The target is an RNA-binding protein from Pseudomonadota, possibly a single domain of it.

Target sequence: MATRTLALKGEYFDAIKAGTKPEEFRLLTPYWRKRLEGRSYERIELTKGYPARGDQTRRLSPPWRGYRVTTITHPHFGSEPVLVFAINVNL

Starting nanobody, numbered sequentially along the chain: QLQLVESGGGLVQAGGSLRLSCTASGSVHAMGWFRQGPGKEREFVAVIFWNGGITYYVDSVKGRFTISRDNAKNTLYLQMNSLKSEDTAVYYCAAQTPTGYARLYWGKGTRVTVSS

Modelled complex:
Amino acid sequence: MATRTLALKGEYFDAIKAGTKPEEFRLLTPYWRKRLEGRSYERIELTKGYPARGDQTRRLSPPWRGYRVTTITHPHFGSEPVLVFAINVNL
Amino acid sequence: QLQLVESGGGLVQAGGSLRLSCTASGSVHAMGWFRQGPGKEREFVAVIFWNGGITYYVDSVKGRFTISRDNAKNTLYLQMNSLKSEDTAVYYCAAQTPTGYARLYWGKGTRVTVSS
């Protein structure tokens, strides 16, 4: 049973739940390449932080819909674009 | 600091082909091409991982552009076929180093003009 889990900051989780954030981003690193490239997951589990096992209010489990490669700008990385996996997290 | 030098830009008729090159001065994890058309933001075109050679493309160039590399020459290529006027842009080489995944290093760009 292949499920990919992403732990998210609360604001990003809440935006996904509200339908205003269709993609979640991860840097193009060896870590994420190993977990995403050539992999076929059934579902993606999104968590608001690191909730207790039974806490379903802080979890979302949409179908796995893959990813694309693109760039984003983000204040955490400065003003320059960075390469990312853009993971589809639509509910 | 990592230096990237592009070449191969020019004027080409629609339907034509052009090959861009970019030589890197040091070790890279991934290299890619971006472009900036008139009045547009710089957009991702393609990337290749230096080990293993896995590639990703923006949808608008799939089937027309091929990204490749020559490890011995530390050189990135972009073969652009079936060029369209909307491909007119300054093309930038970009790279990630093996230790700096949060940063791209950029070349100065090479201009491609596709005439109809």
């Amino acid at each position: 049973m292949a499920t990919r889990t992403l732990a998210l900051k609360g604001e990003y989780f809440d935006a996904i739940k509200a339908g205003t954030k269709p993609e979640e981003f991860r840097l193009l690193t060896p870590y994420w390449r190993k977990r995403l490239e050539g992999r076929s997951y059934e579902r993606i589990e999104l968590t608001k932080g690191y909730p207790a096992r039974g806490d379903q209010t802080r979890r979302l489990s949409p179908p796995w819909r893959g990813y694309r490669v693109t760039t984003i700008t983000h204040p955490h990385f400065g003003s320059e674009p960075v390469l990312v996996f853009a993971i589809n997290v639509n509910l | 600091q990592l230096q990237l030098v592009e070449s191969g830009g020019g004027l080409v008729q629609a339907g034509g082909s052009l090959r861009l090159s970019c030589t890197a001065s040091g070790s890279v994890h991934a290299m890619g091409w971006f472009r900036q058309g008139p009045g547009k933001e710089r957009e991702f075109v393609a990337v290749i991982f230096w080990n293993g050679g896995i590639t990703y493309y923006v949808d608008s160039v799939k089937g027309r552009f091929t990204i490749s590399r020559d490890n011995a020459k530390n050189t990135l290529y972009l073969q652009m076929n079936s060029l369209k006027s909307e491909d007119t842009a300054v093309y930038y080489c970009a790279a990630q180093t093996p230790t700096g995944y949060a940063r791209l290093y950029w070349g100065k760009g090479t201009r491609v003009t596709v005439s109809s």

All structures and outcomes described here are computed predictions rather than measurements.

The first step changes binder L to R at position 104, in CDR3, and ranks far worse than the starting design. The leucine rests against L83 in a target strand, whereas the variant cannot be reliably placed on the target. A charged side chain probably suits this nonpolar spot poorly.

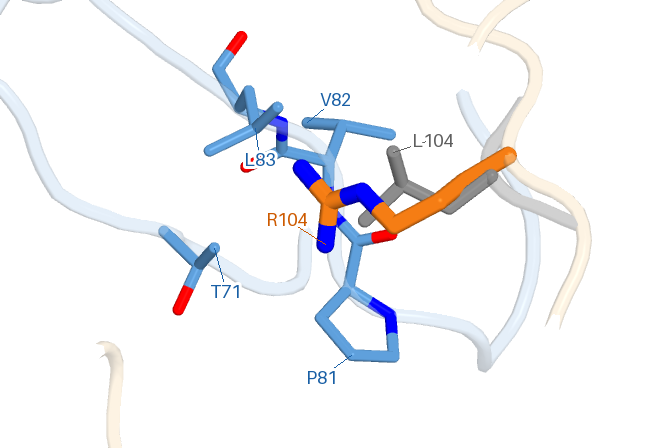
L to R at position 104, overlaid on the earlier pose near target T71, P81, V82 and L83, with the old side chain gray, the new one orange and target residues blue. In every panel, a dashed line is a polar contact in that particular model; the text goes by what most predictions agree on, which may be fewer bonds.

Combining F to D at position 49 with A to F at position 102 is predicted to be very harmful. In the incumbent, F49 of CDR2 lies against target L28 and R33, and A102 of CDR3 meets target F77. The variant has no dependable pose, so lost aromatic packing and crowding at 102 are both only possibilities.

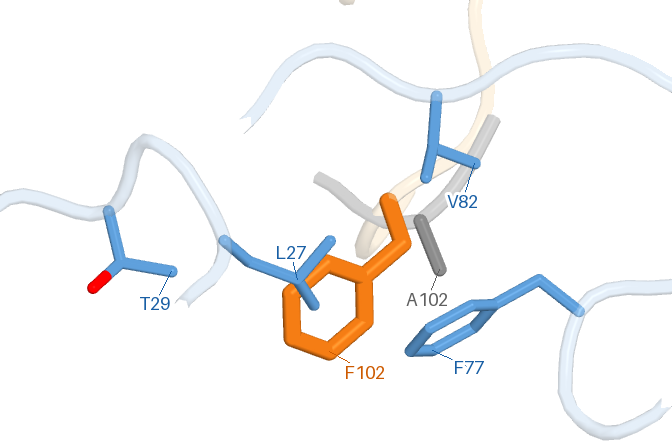
A to F at position 102, overlaid on the earlier pose near target L27, T29, F77 and V82.

Substituting Q to K at position 96 ranks worse. This CDR3 glutamine contacts target L83, and the lysine variant's placement is uncertain. A positive charge again appears unwelcome beside that leucine.

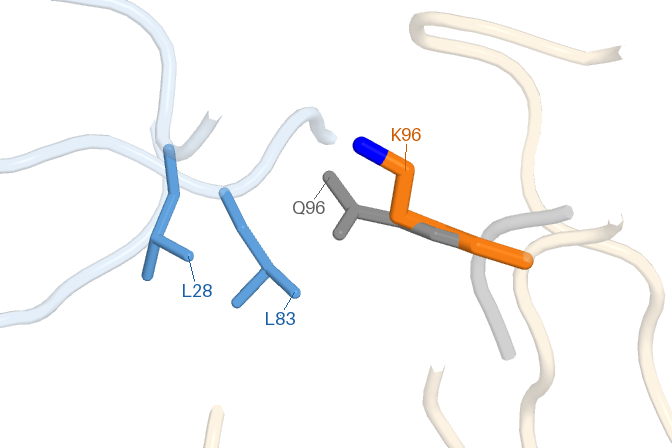
Q to K at position 96, with target L28 and L83.

The next step joins F to W at position 49, Y to R at position 56 and Q to V at position 96, and ranks far worse. Binder Y56, just past CDR2, hydrogen-bonds to target E37 and Y67 and packs against both and V69. Arginine is unlikely to reproduce that fit, but the residues meeting target L28, R33 and L83 change too, and no trustworthy pose emerges.

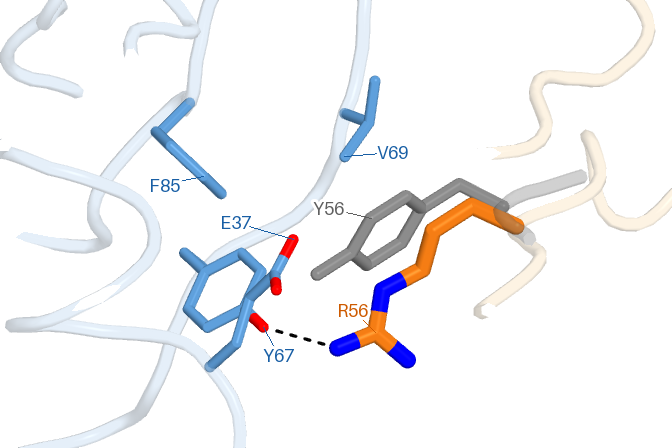
Y to R at position 56, with target E37, Y67, V69 and F85.

Pairing Y to R at position 56 with L to M at position 104 is predicted to be very harmful, and the binding geometry is again unresolved. Methionine keeps the nonpolar character that suits target L83, so suspicion falls on losing the tyrosine's ring and hydrogen bonds, although that substitution is not tested alone.

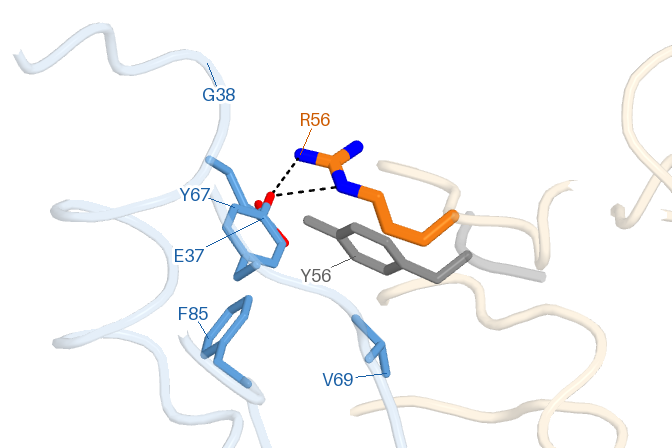
Y to R at position 56, with target E37, G38, Y67, V69 and F85.

Together, F to Y at position 49, A to F at position 102 and L to V at position 104 rank worse. They add a hydroxyl near target L28 and R33, add bulk near F77 and shorten the side chain reaching L83. Without a credible model of the complex, the cause stays open.

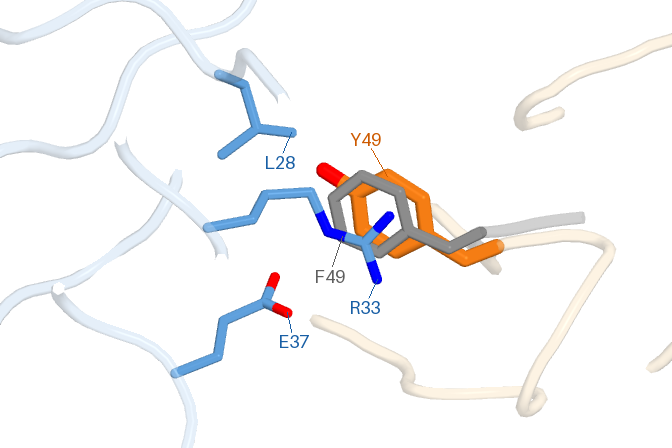
F to Y at position 49, with target L28, R33 and E37.

Changing G to D at position 52, in CDR2, ranks far better. The glycine has no consistent partner, while aspartate forms a salt bridge with R33 on a target helix. This charge pair plausibly outweighs the lost packing of binder I54 against target E37. The variant replaces the starting design as the incumbent.

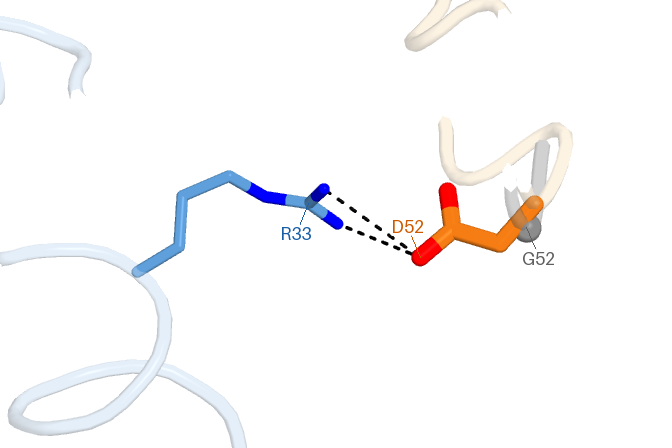
G to D at position 52, with target R33.

A step comprising H to Y at position 29, F to E at position 49 and N to S at position 51 is predicted to be helpful. In CDR1, H29 touches only target P30; tyrosine also reaches L28 and R33, hydrogen-bonding to the latter. Binder E49 gains a salt bridge to R33 but gives up L28 and sits near the like charge of target E37. Binder S51 loses the asparagine's marginal contact with R33, and binder F34 leaves target L83. All three substitutions are carried forward, with their separate contributions unknown.

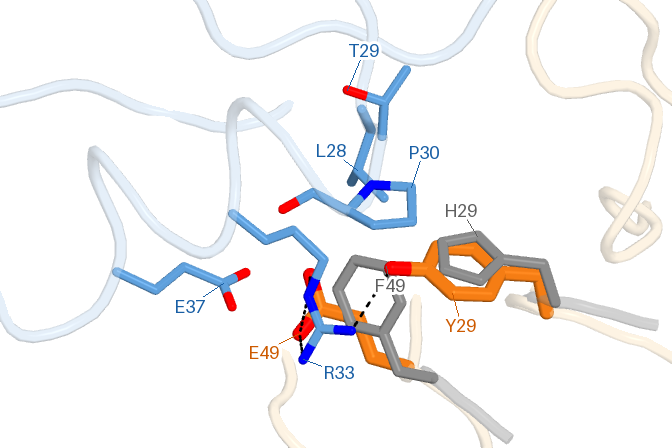
H to Y at position 29 and F to E at position 49, with target L28, T29, P30, R33 and E37.

Next, E to F at position 49 with Q to L at position 96 ranks better and becomes the incumbent. The restored phenylalanine covers target L28 and R33, trading a salt bridge for packing and probable relief from repulsion by E37. Binder L96 only grazes target L83, where glutamine packs against it and hydrogen-bonds to the L28 backbone. Binder Y29 now bonds to that backbone and leaves R33, while binder F34 regains L83 and A102 meets target L27. The gain belongs to the pair.

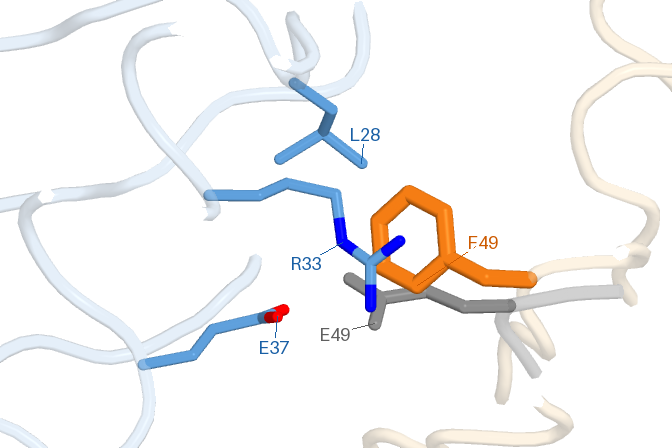
E to F at position 49, with target L28, R33 and E37.

The substitution D to W at position 52 is predicted to be harmful. Tryptophan leans on target R33 but cannot form the salt bridge, and binder Y56 loses its hold on target E37. New packing by binder F49, I54 and L96 does not compensate, suggesting that charge matters more than bulk at 52.

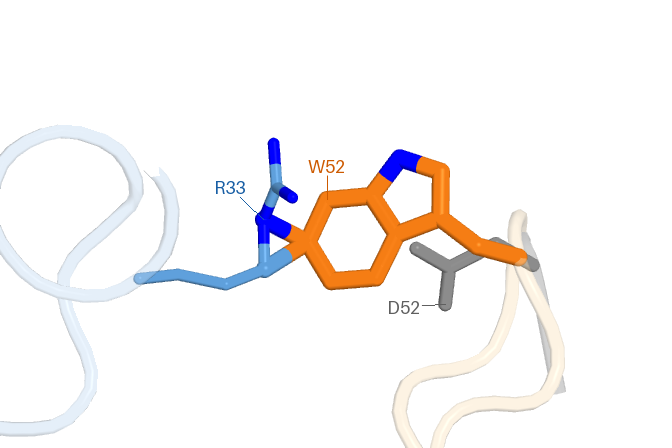
D to W at position 52, with target R33.

With Y to M at position 101 and L to Y at position 104, both in CDR3, the design ranks far worse. Methionine keeps target P30 but loses T29. The new tyrosine retains target L83, hydrogen-bonds to its backbone and reaches P81. Meanwhile binder Y29 shifts its hydrogen bond from target L28 to R33, and binder F34 and A102 lose L83 and L27, respectively. The larger ring may disturb its neighbours, but the contacts do not clearly explain so large a drop.

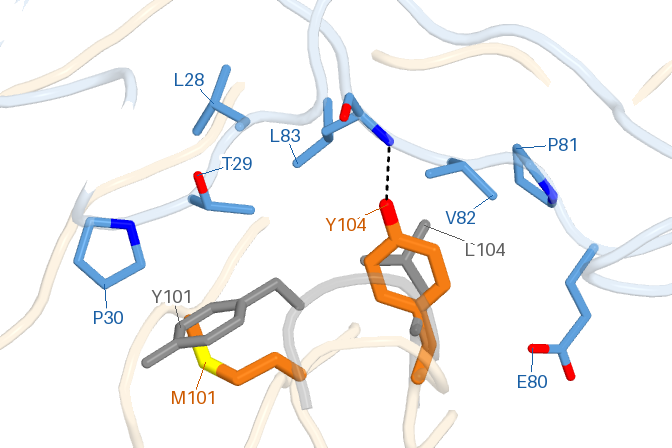
L to Y at position 104 and Y to M at position 101, with target T29, P30, P81 and L83.

Making Y to D at position 29 alongside L to I at position 104 ranks worse. Aspartate gives up the tyrosine's hydrogen bond and its packing on target L28 and P30, whereas isoleucine keeps target L83 and adds V82. Position 29 is the likelier cause, though the two are not separated.

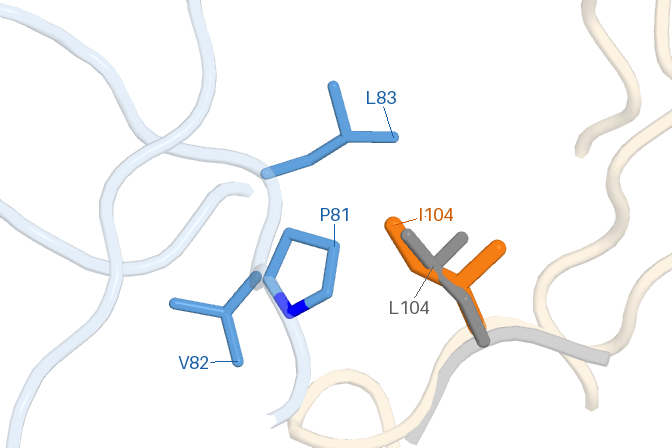
L to I at position 104, with target P81, V82 and L83.

On its own, F to L at position 49 is predicted to be harmless, ranking about level with the incumbent, which is kept. Leucine holds target R33 but not L28; binder Y29 adds target T29, and binder L104 moves from target L83 to P81. An aromatic ring seems dispensable at 49.

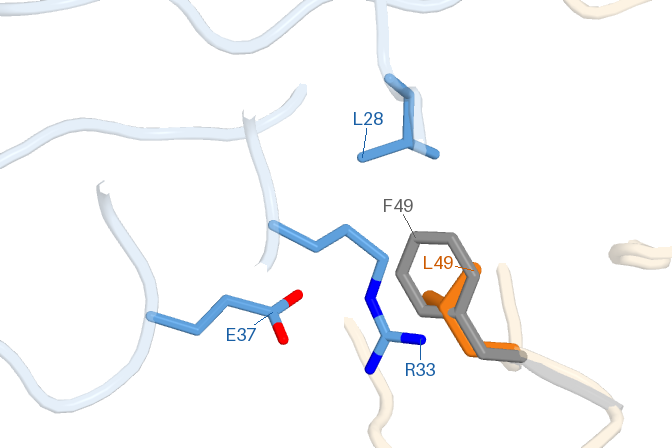
F to L at position 49, with target L28, R33 and E37.

Changing T to E at position 99 ranks about the same and is not retained. Neither side chain at this CDR3 position consistently reaches the target, which probably explains the tolerance.

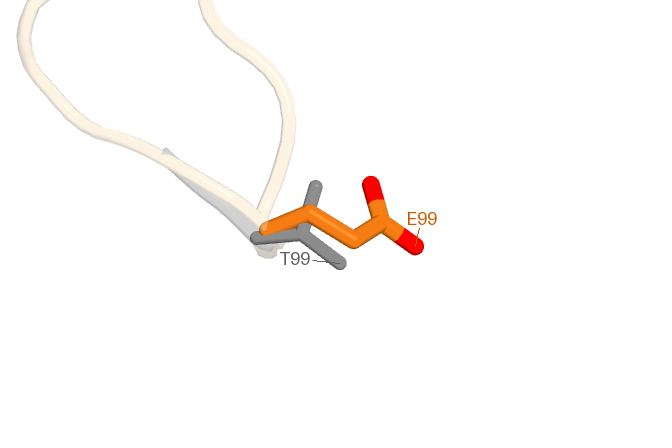
T to E at position 99, with no target residue near enough to draw.

In CDR1, A to L at position 30 is predicted to be harmless but brings no advantage, so the incumbent stays. Alanine has no stable contact, and leucine merely brushes target L28 and L83. Binder V47 gains packing on L83 and binder W106 a hydrogen bond to target E80, so added contacts need not raise the rank.

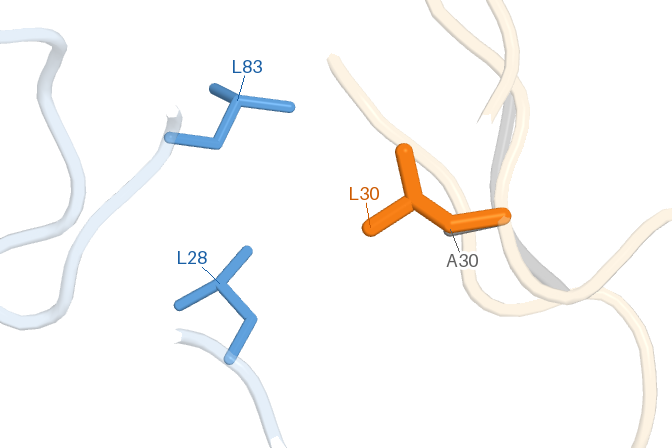
A to L at position 30, with target L28 and L83.

The substitution Y to I at position 29 ranks far worse. Packing on target L28 and P30 and the bond to the L28 backbone disappear, and binder L104 loses target L83. Hydrophobicity alone appears insufficient here.

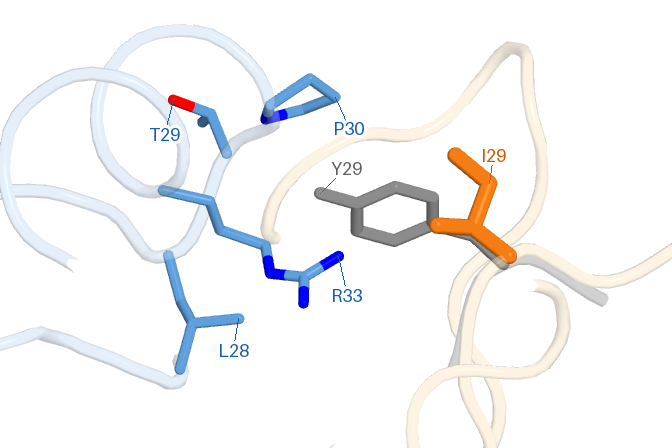
Y to I at position 29, with target L28, T29, P30 and R33.

Changing Y to V at position 29 is predicted to be harmful. Like aspartate and isoleucine, valine keeps none of the tyrosine's contacts, probably for lack of reach. The contacts do not establish why it costs less than isoleucine, although here binder L104 keeps target L83 and binder L96 also packs against it.

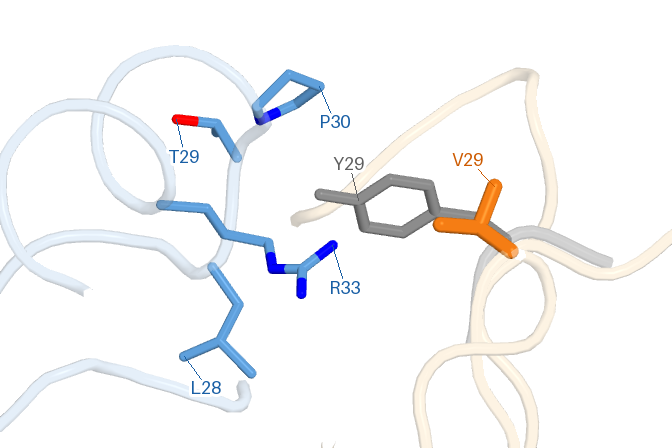
Y to V at position 29, with target L28, T29, P30 and R33.

The best design overall carries H to Y at position 29, N to S at position 51, G to D at position 52 and Q to L at position 96. It ranks far better than the start, and its interface is confidently predicted.

Final sequence: QLQLVESGGGLVQAGGSLRLSCTASGSVYAMGWFRQGPGKEREFVAVIFWSDGITYYVDSVKGRFTISRDNAKNTLYLQMNSLKSEDTAVYYCAALTPTGYARLYWGKGTRVTVSS

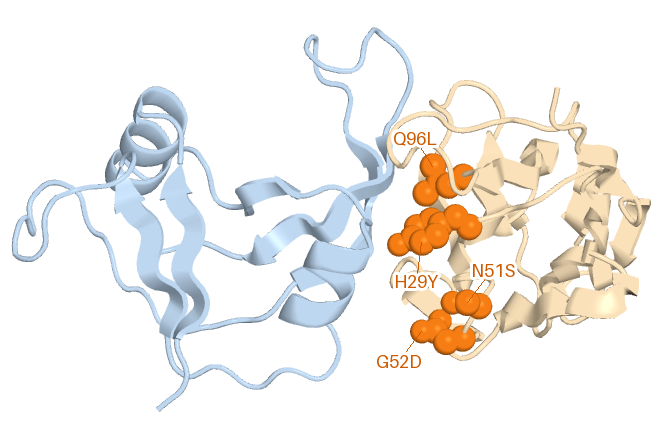
The final complex, with the target pale blue, the binder pale orange and side chains that differ from the start as orange spheres.

Against this target, the predictions favor an aspartate at binder position 52 to pair with target R33, and a tyrosine at 29 to cover target L28 and P30 and bond to the L28 backbone. A nonpolar F or L suits position 49. The best design also keeps Y56 against target E37, Y67, V69 and F85, Y101 against T29 and P30, and the small A102 against L27. Binder F34, F44, L104 and W106 cover the largely nonpolar target surface of V69, T71, P81 and L83. The predictions disfavor positive charge at binder positions 96 and 104, short branched side chains at 29, and tryptophan in place of D52. Arginine at 56, methionine at 101, phenylalanine at 102 and the other replacements tried at 104 also merit caution, though they appear only in combined substitutions.